User: I'd like to understand an antibody Fv against the muconolactone isomerase domain-containing protein, a bacterial protein. These are the two sequences to begin from.
Target: MILLGISKYPMQSAKEVAKRVMEIPRLPDNIKGKGNYAYTTKEGSVGLVIYEFDSSKADEAIEQINGAYWRFYDVPGLSYELIHCSKARDAAKRFLELS
Starting design, heavy and light chains: VH: QVQLVQSGAEVKKPGSSVKVSCKASGGTSYPYALSWVRQAPGQGLEWMGWIITFSGSPNYAQKFQGRVIITADESSNTAYMELNSLKSEDTAVYYCAKLVPVGEDDSFFFRIYALGIWGQGTMVTVSS VL: DIVLTQTPLSLPVSLGDQASISCRSSQSLSDSNRNAVFHWYLQKPGQSPKLLIYKTSNRASGVPDRFSGSGSGTDFTLKISRVEAEDLGVYFCSQETRTMLETFGAGTKLELK

The two are predicted to dock like this:
């Protein structure tokens, strides 16, 4: 199962984010990191992380990932989203079956 | 490229305190983490604690809780370890070491650290 | 509290020998803190320690391929296929927790016979 984590924060929060990242315990090994990307906008930084885990344990994994992001709750201007993603070919296959 | 330079050797009396400095060359305004590790003559390594620079709270090994004070000064890129109520068994070389990320995945919640950059060590001798 | 027990404490060798150093954790790294990871450090005479192996089996930058690490659960091993003079010194195993706390083994001194 694939989960996309998107975090956004203004640049004045960048040092606090960097510090919190070091303080927060790493995720357990049942959750795989499949990529970590960042870009800058006029509003600040955007972080993109791709998580992979066994779908049979998805509730536990999502709770653990959400708990990690929640550790930033009081960082000024920080927000995040967790988005369930399908592989592109599986999404396209479902579309073709509808037609 | 990053080097850690520690203060010079010290000779102390029992009951006194020592404060060892560790300056990072190639300074940065970005937070980083330092550990303090000591080694008594002919003995192994003993982890004392760590701190994240940039207003971080220190974390101490239980053995040293209440005797050690680890601080950092961002403006000078210098960390400090102060050990109080010195005893002869505190005679040791004291190292600072930077935690560096190791491994393939550098995402926020998957980083693994190791002590990848070490200072030269500071000999502290406690004798009457 | 994890305790790391190294064996042997002293390992006399001749140059060109194969050497093997063991480290045993008091708790399984997968059971304790879920993601505790295992490293090896080498301290040559008169020098600061240096990272040798990280995450059980990965060589640090500049470490020759004659060094290999292995292990799982509670039992971890460092091997040197052919000992050279520059390999002499004290080898420390360590464990790094998810919260960046370190624990060291007592060390194994690799020395000439």
């Amino acid at each position: 199962m694939i989960l996309l984590g998107i975090s956004k924060y203004p640049m004045q929060s960048a040092k606090e984010v960097a510090k919190r990242v070091m303080e927060i315990p790493r995720l357990p090994d049942n959750i795989k990191g499949k990529g970590n990307y960042a870009y800058t906008t006029k509003e600040g930084s955007v972080g993109l992380v791709i998580y992979e885990f066994d779908s049979s344990k998805a509730d536990e994994a999502i709770e653990q990932i959400n708990g990690a992001y929640w550790r930033f709750y009081d960082v000024p201007g920080l927000s995040y989203e967790l988005i369930h993603c399908s592989k592109a070919r599986d999404a396209a296959k479902r579309f073709l079956e509808l037609s | 490229q990053v080097q850690l330079v520690q203060s010079g050797a010290e000779v102390k009396k029992p009951g006194s305190s020592v404060k060892v400095s560790c300056k990072a060359s190639g300074g940065t305004s970005y937070p980083y983490a330092l550990s303090w590790v000591r080694q008594a003559p002919g003995q192994g390594l003993e982890w004392m604690g760590w701190i994240i620079t940039f207003s971080g709270s220190p974390n101490y090994a239980q053995k040293f809780q209440g005797r050690v004070i680890i601080t950092a000064d961002e403006s000078s890129n210098t960390a400090y370890m102060e050990l109080n109520s010195l005893k002869s068994e505190d005679t040791a070389v004291y190292y600072c070491a930077k935690l560096v990320p190791v491994g393939e995945d550098d995402s926020f919640f998957f980083r693994i650290y190791a002590l990848g950059i070490w200072g030269q060590g500071t000999m502290v001798t406690v004798s009457s | 509290d994890i305790v790391l027990t190294q064996t042997p404490l002293s390992l006399p060798v001749s140059l060109g020998d194969q050497a093997s150093i063991s480290c045993r954790s008091s708790q399984s790294l997968s059971d304790s803190n879920r993601n505790a990871v295992f490293h090896w450090y080498l301290q040559k005479p008169g020098q600061s320690p240096k990272l040798l192996i990280y995450k059980t089996s990965n060589r640090a930058s500049g470490v020759p391929d004659r060094f290999s690490g292995s292990g799982s659960g509670t039992d971890f091993t460092l091997k040197i296929s052919r000992v050279e003079a520059e390999d002499l010194g004290v080898y420390f195993c360590s464990q790094e927790t998810r919260t960046m706390l370190e624990t060291f083994g007592a060390g194994t001194k690799l020395e000439l016979k």
How does it sit on the target?

Model: Every structure and every binding outcome we discuss here is computed; none has been measured. Residues are numbered sequentially along each chain.

In the modelled complex, the heavy chain does most of the work. Its third CDR loop carries three phenylalanines in a row. Phe108 rests against the target's Val17 and Val21. Phe109 reaches Ile24, Leu27, Tyr51, Ala68, Tyr69 and Phe72, and its backbone pairs with that of Leu27. Phe110 covers Leu27, Ile31, Lys32, Gly33 and Tyr51. Nearer the edge, heavy Phe54 touches the target's Lys15, and heavy Glu74 forms a salt bridge with it. The light chain gathers around the target's loop from Ile24 to Ile31, where light Glu96 pairs with the positive charge of Arg26 and light Met100 touches Met22.

User: Take three heavy-chain swaps together: Ala33Leu in the first CDR, with Phe109Tyr and Phe110Ile in the third. What happens?

Model: The triple swap is predicted to bind far more weakly, so the starting design remains the incumbent. Ala33 only grazes the target's Met22, but Phe109 and Phe110 hold much of the nonpolar contact. With the swaps in place, the model finds no placement it trusts, so there are no new contacts to read. Disturbing two large aromatic contacts at once may be costly, but the three swaps can't be separated.

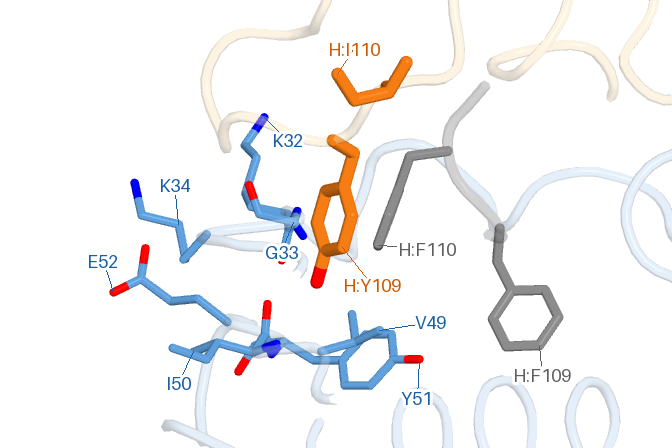
Heavy Phe109Tyr and Phe110Ile laid onto the earlier pose, with the old side chains gray, the new ones orange and target residues including Lys32, Gly33, Val49 and Tyr51 blue. Here and below, any dashes link polar atoms that lie close in one sampled model; the text counts only contacts that most of the models share.

User: What about heavy Phe108Asn alone, in the same loop?

Model: Predicted affinity falls sharply, and the incumbent stays. Phe108 sits against two valines of the target, Val17 and Val21. Asn is smaller and polar, so it probably offers those greasy side chains much less. Again the model gives no dependable pose, so that reason rests on the contacts lost, not on any new ones seen.

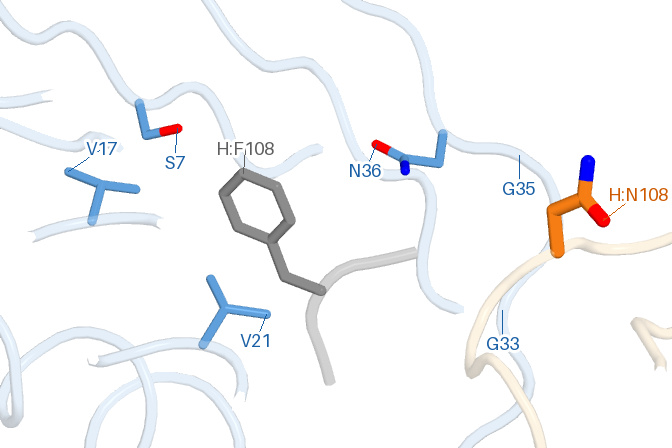
Heavy Phe108Asn laid onto the earlier pose, near the target's Val17, Val21 and Asn36.

User: Heavy Ser57Phe puts a big aromatic in the second CDR. What was Ser57 doing, and how does the swap fare?

Model: This design, too, is predicted to bind much more weakly, and it is not carried forward. Ser57 has no steady contact with the target, so no obvious interaction is being given up. The variant has no reliable modelled pose either. The contacts simply don't explain the size of this drop.

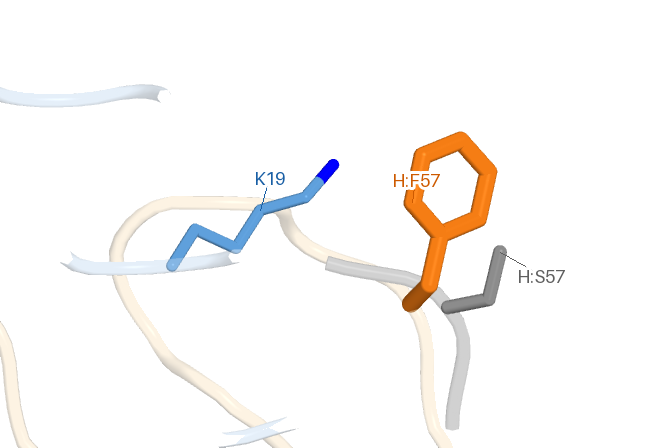
Heavy Ser57Phe laid onto the earlier pose, with the target's Lys19 nearby.

User: On the light chain, consider Glu96Trp in the third CDR.

Model: The swap is expected to reduce affinity by a large margin, leaving the incumbent unchanged. Glu96 makes a salt bridge with the target's Arg26, and its backbone hydrogen-bonds the same residue. Trp has no negative charge to offer Arg26, which is the likeliest reason for the loss. No trustworthy pose emerges to show what Trp does instead.

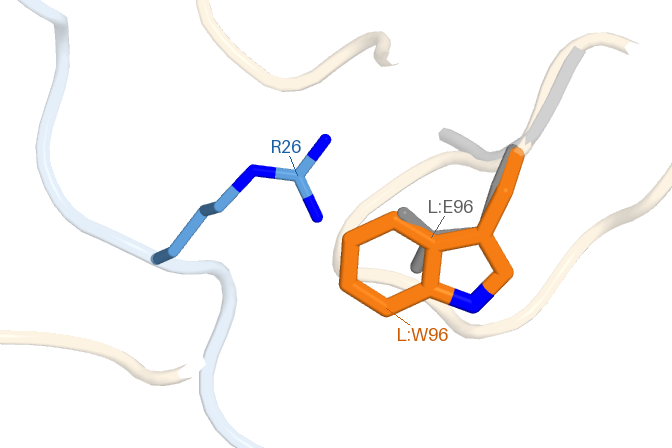
Light Glu96Trp laid onto the earlier pose, beside the target's Arg26.

User: Back to heavy Phe109, this time changed alone, to Ile. It stays nonpolar, so does it hold up?

Model: Predicted binding is far weaker, and Phe109 stays. The Phe touches six target residues, from Ile24 and Leu27 to Phe72. Ile is also greasy, so polarity can't be the problem. Losing the broad aromatic ring may be part of it, but without a confident pose the cause remains open.

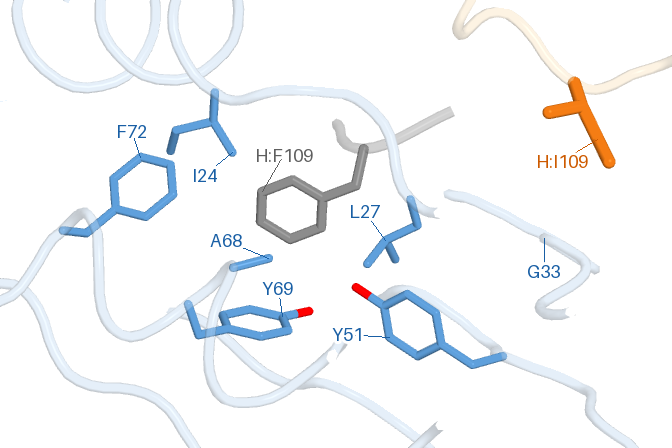
Heavy Phe109Ile laid onto the earlier pose, among the target's Ile24, Leu27, Tyr51, Ala68, Tyr69 and Phe72.

User: Light Met100 lies in the third CDR, against the target's Met22. What does Met100Arg do?

Model: It is predicted to bind more tightly, so Arg100 is carried forward in a new incumbent. Met100 made a greasy contact with Met22; the Arg side chain instead hydrogen-bonds the backbone of that same residue. That new polar contact may account for the gain. There is a reservation: Arg100 also lies close to the target's Arg26, and two positive charges repel.

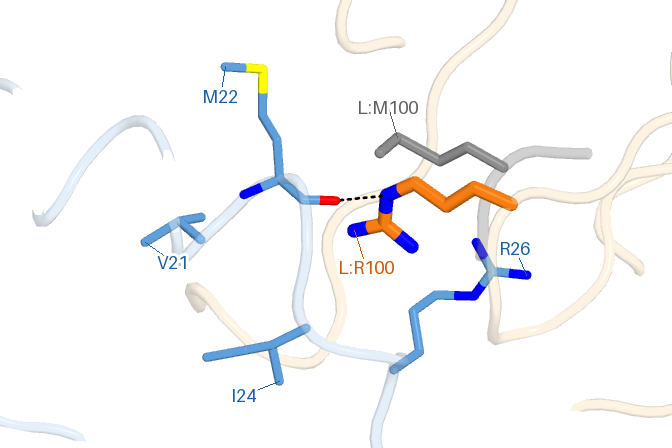
Light Met100Arg, with the target's Val21, Met22, Ile24 and Arg26.

User: With light Arg100 in place, try heavy Phe110Leu. Phe110 covers five target residues, so this trims a large contact.

Model: Predicted affinity rises, and Leu110 joins Arg100 in the incumbent. Leu110 itself touches less, keeping only the target's Leu27 and Tyr51, so the direct contacts don't explain the improvement. Other parts of the heavy chain gain: Trp50 meets Glu23, Phe54 reaches Glu16, and Asp106 hydrogen-bonds Asn36. The smaller side chain may let the surroundings settle better. Not everything improves, since heavy Phe109 loses Tyr51 and light Thr97 loses its backbone hydrogen bond to Arg26.

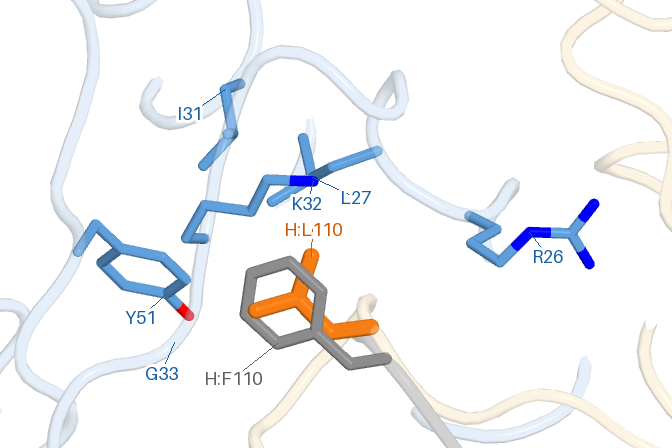
Heavy Phe110Leu, with the target's Leu27, Ile31, Lys32, Gly33 and Tyr51.

User: Further along that loop, heavy Tyr113 also rests on the target's Met22. How does Tyr113His do?

Model: Predicted binding is weaker, so Tyr113 is kept. His113 makes no steady contact with the target; being smaller and more polar, it is probably a poorer partner for Met22. Light Arg100 partly compensates, touching Met22 and hydrogen-bonding the backbone of Ile24. On the heavy chain, however, Trp50 loses Glu23, Phe54 loses Glu16, and Ser55 loses a backbone hydrogen bond to Lys19.

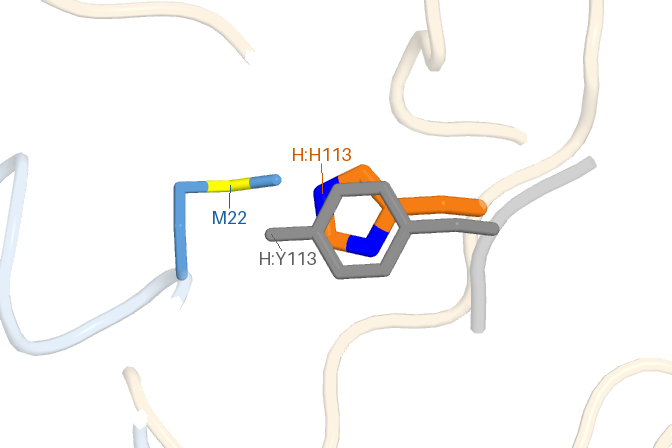
Heavy Tyr113His, near the target's Met22.

User: Does heavy Ser57Phe behave differently on this incumbent?

Model: Here predicted affinity is about unchanged, and Ser57 stays. Neither Ser nor Phe has a steady contact with the target, which fits a neutral result. The one recorded loss is the hydrogen bond between heavy Asp106 and the target's Asn36. The same swap looked very damaging on the starting design, so its effect seems to depend on the rest of the antibody, for reasons the contacts don't reveal.

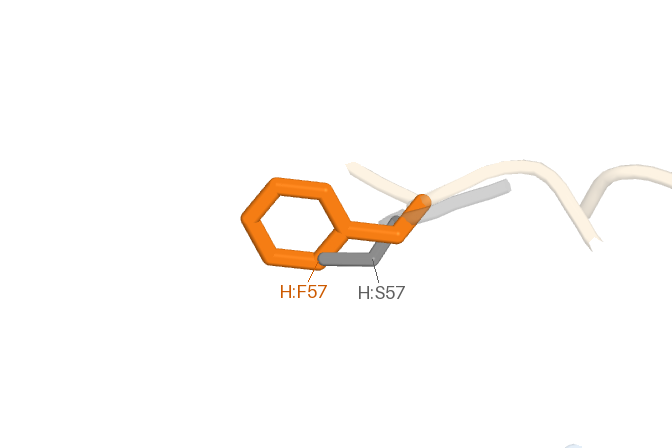
Heavy Ser57Phe, with no target residue close enough to be drawn.

User: Then heavy Tyr30Gly, in the first CDR. That removes a whole aromatic side chain.

Model: It makes almost no difference to predicted affinity, and Tyr30 remains. Tyr30 rests on the target's Ala18, and Gly30 has no steady contact at all. Ala18 offers only a small side chain, so the Tyr was perhaps contributing little there.

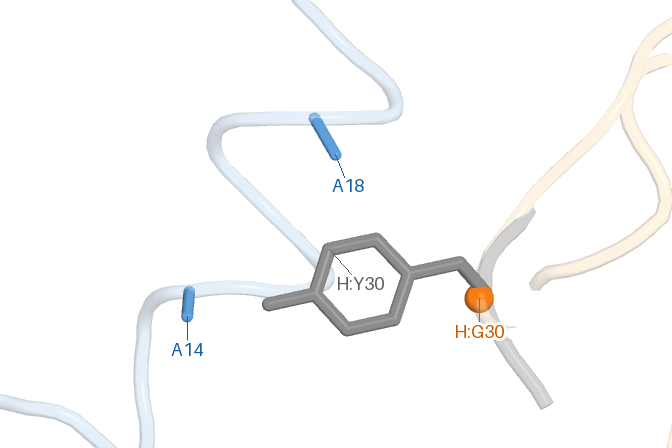
Heavy Tyr30Gly, near the target's Ala14 and Ala18.

User: Return to heavy Phe109, now as Phe109His. The ring stays, but it becomes more polar.

Model: The design is expected to bind more weakly, though the drop is smaller than the one predicted for Ile on the starting design. Phe109 remains. His109 keeps the backbone pairing with the target's Leu27, still touches Leu27, Ala68 and Tyr69, and adds a hydrogen bond to Tyr51. It loses contact with Ile24 and Phe72. A more polar ring is probably less at home in this greasy patch, and the new hydrogen bond doesn't appear to make up for it.

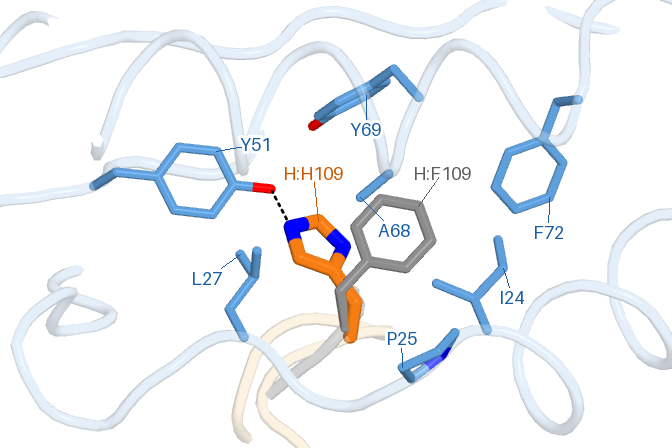
Heavy Phe109His, with the target's Ile24, Leu27, Tyr51, Ala68, Tyr69 and Phe72.

User: At the edge, heavy Ser29 uses its backbone to hydrogen-bond the target's Lys15. What does Ser29Arg do?

Model: Predicted affinity holds about level, and Ser29 stays. The hydrogen bond disappears and Arg29 makes only slight contact with Lys15, as might be expected of two positive charges. Heavy Trp50 also lets go of Glu23. That none of this moves the prediction suggests these contacts carry little weight.

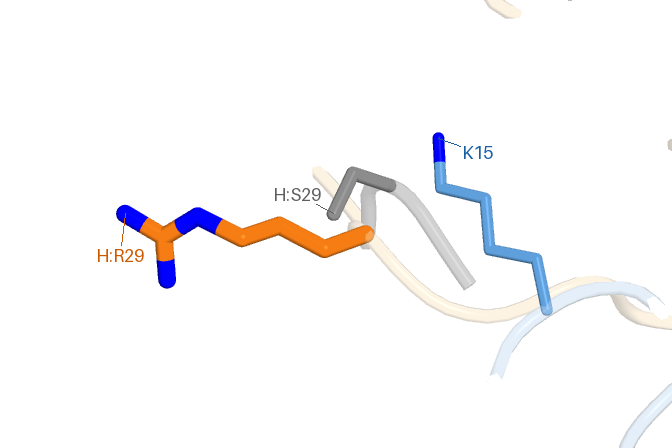
Heavy Ser29Arg, beside the target's Lys15.

User: Now three swaps at once: heavy Phe108Pro and Phe109Leu in the third CDR, and light Ser30Gln in the first. Both heavy positions have been sensitive so far.

Model: Predicted binding is stronger, and all three swaps enter the incumbent. In the design they replace, Phe108 reaches the target's Val17, Val21, Val49 and Phe72; Pro108 touches only Val21 and Asn36. Leu109 keeps Ile24, Leu27, Tyr69 and the backbone pairing with Leu27, but gives up Ala68 and Phe72. Light residue 30 has no steady contact before or after. Elsewhere, heavy Leu110 gains Lys32, and light Arg100 hydrogen-bonds the backbone of Ile24. Both new heavy side chains are nonpolar, which suits this patch, but the combination doesn't show which swap helps.

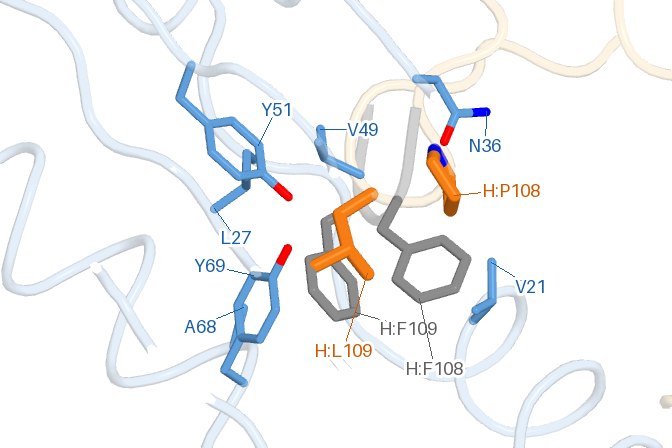
Heavy Phe108Pro and Phe109Leu, with the target's Val21, Leu27, Asn36, Val49, Tyr51, Ala68 and Tyr69.

User: With Leu109 now in place, what does heavy Leu109Arg do?

Model: Predicted affinity drops steeply, so Leu109 stays. Surprisingly, Arg109 has plenty of contacts: the backbone pairing with Leu27, side-chain contact with Leu27, Ala68, Tyr69 and Phe72, and a hydrogen bond to Tyr51. The likely cost is placing a positive charge among mostly nonpolar neighbours. On the light chain, Glu96 gains a backbone hydrogen bond to Arg26, while Asn35 loses its side-chain bond to the backbone of Asp29.

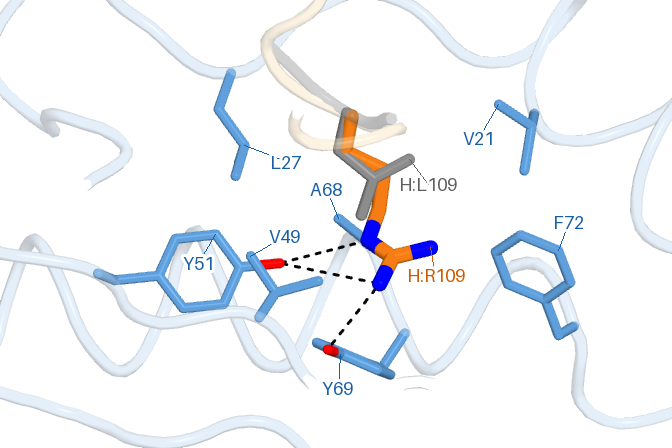
Heavy Leu109Arg, with the target's Val21, Leu27, Tyr51, Ala68, Tyr69 and Phe72.

User: Consider another heavy-chain trio: Phe54Gln and Ser57Phe in the second CDR, with Glu104Asp in the third.

Model: Predicted affinity stays about the same, and none of the three is adopted. Phe54 lies along the target's Lys15, Glu16 and Lys19, while Gln54 only brushes the two lysines. Residue 57 has just a marginal touch on Glu23 either way, and residue 104 has no steady contact. Heavy Glu74 also loses its salt bridge with Lys15, and Pro108 loses Asn36. These contacts may matter little, or one swap may offset another; the trio can't say which.

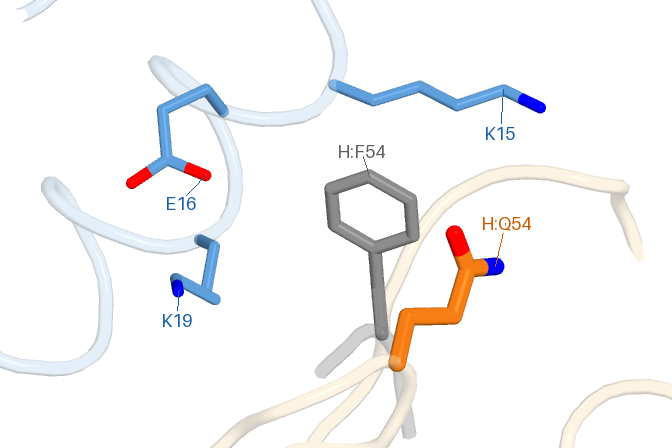
Heavy Phe54Gln, with the target's Lys15, Glu16 and Lys19.

User: What if only heavy Ser57Phe is made on this incumbent?

Model: The prediction again shows no meaningful change, so Ser57 is retained. Phe57, like Ser57, has only a marginal touch on the target's Glu23. The larger ring seems to find nothing extra to hold.

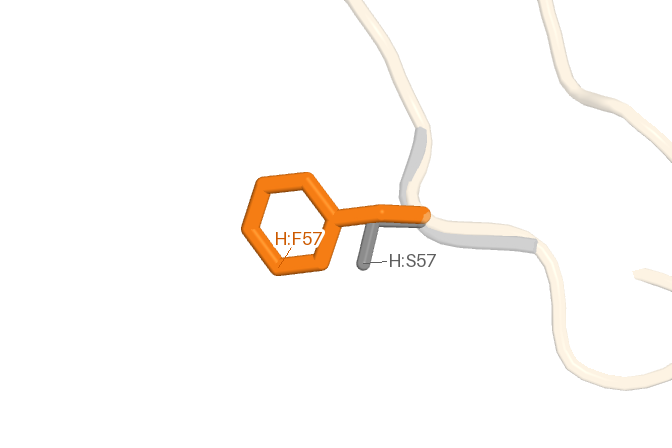
Heavy Ser57Phe on the later incumbent, with no target residue close enough to be drawn.

User: And heavy Ala33Tyr, in the first CDR, where Ala has only a faint contact with the target's Met22?

Model: It leaves predicted affinity roughly level, and Ala33 stays. Tyr33 does rest firmly on Met22, and heavy Trp50 and Tyr113 join it there, while Phe54 gains Ala18. But heavy Pro31 loses Lys15 and Ala18, and light Arg100 loses its hydrogen bond to the backbone of Met22. The gains and losses may roughly cancel.

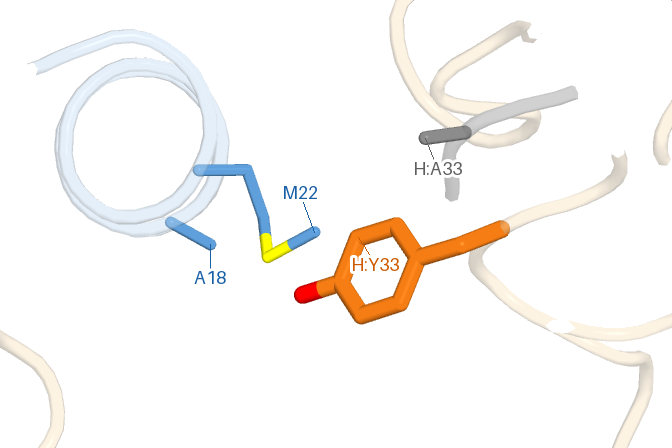
Heavy Ala33Tyr, with the target's Ala18 and Met22.

User: So which design comes out best, and what does this target want from a binder?

Model: The best is the incumbent that carries heavy Phe108Pro, Phe109Leu and Phe110Leu with light Ser30Gln and Met100Arg. It is predicted to bind far more tightly than the starting design.
Best design, heavy and light chains: VH: QVQLVQSGAEVKKPGSSVKVSCKASGGTSYPYALSWVRQAPGQGLEWMGWIITFSGSPNYAQKFQGRVIITADESSNTAYMELNSLKSEDTAVYYCAKLVPVGEDDSPLLRIYALGIWGQGTMVTVSS VL: DIVLTQTPLSLPVSLGDQASISCRSSQSLQDSNRNAVFHWYLQKPGQSPKLLIYKTSNRASGVPDRFSGSGSGTDFTLKISRVEAEDLGVYFCSQETRTRLETFGAGTKLELK

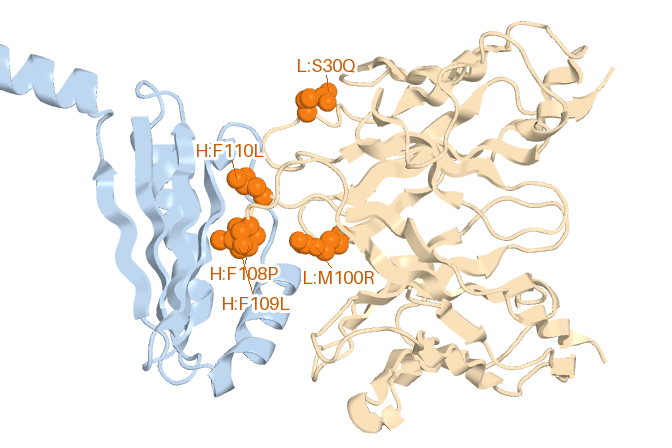
The whole final complex, with the target pale blue, the binder pale orange and the side chains that differ from the start as orange spheres.

The predictions favor a nonpolar centre in the heavy chain's third CDR, facing the target's Val21, Ile24, Leu27, Tyr51 and Tyr69. Position 110 prefers Leu to Phe, so more contact isn't always better. Position 109 favors a greasy side chain, but not just any: Ile and His did worse than Phe, and Arg did much worse than Leu. Leu109 and Pro108 arrived together with light Gln30, so their separate value is unknown. Asn at 108 is best avoided, and Tyr113 is better kept than changed to His.

On the light chain, the predictions favor a negative charge at position 96 to meet the target's Arg26, and Arg at 100 to reach the backbone of Met22 and Ile24. Light Asn35 and Arg98 also hold this loop in the model, but no swap tests them.

The edge near the target's Lys15 and Ala18 looks forgiving: changes at heavy 29 and 30 barely register. Heavy 57 offers no predicted benefit from Phe, which looked harmful in the starting design. The main things to avoid are polar or charged side chains in the greasy centre, and losing the acidic partner of Arg26.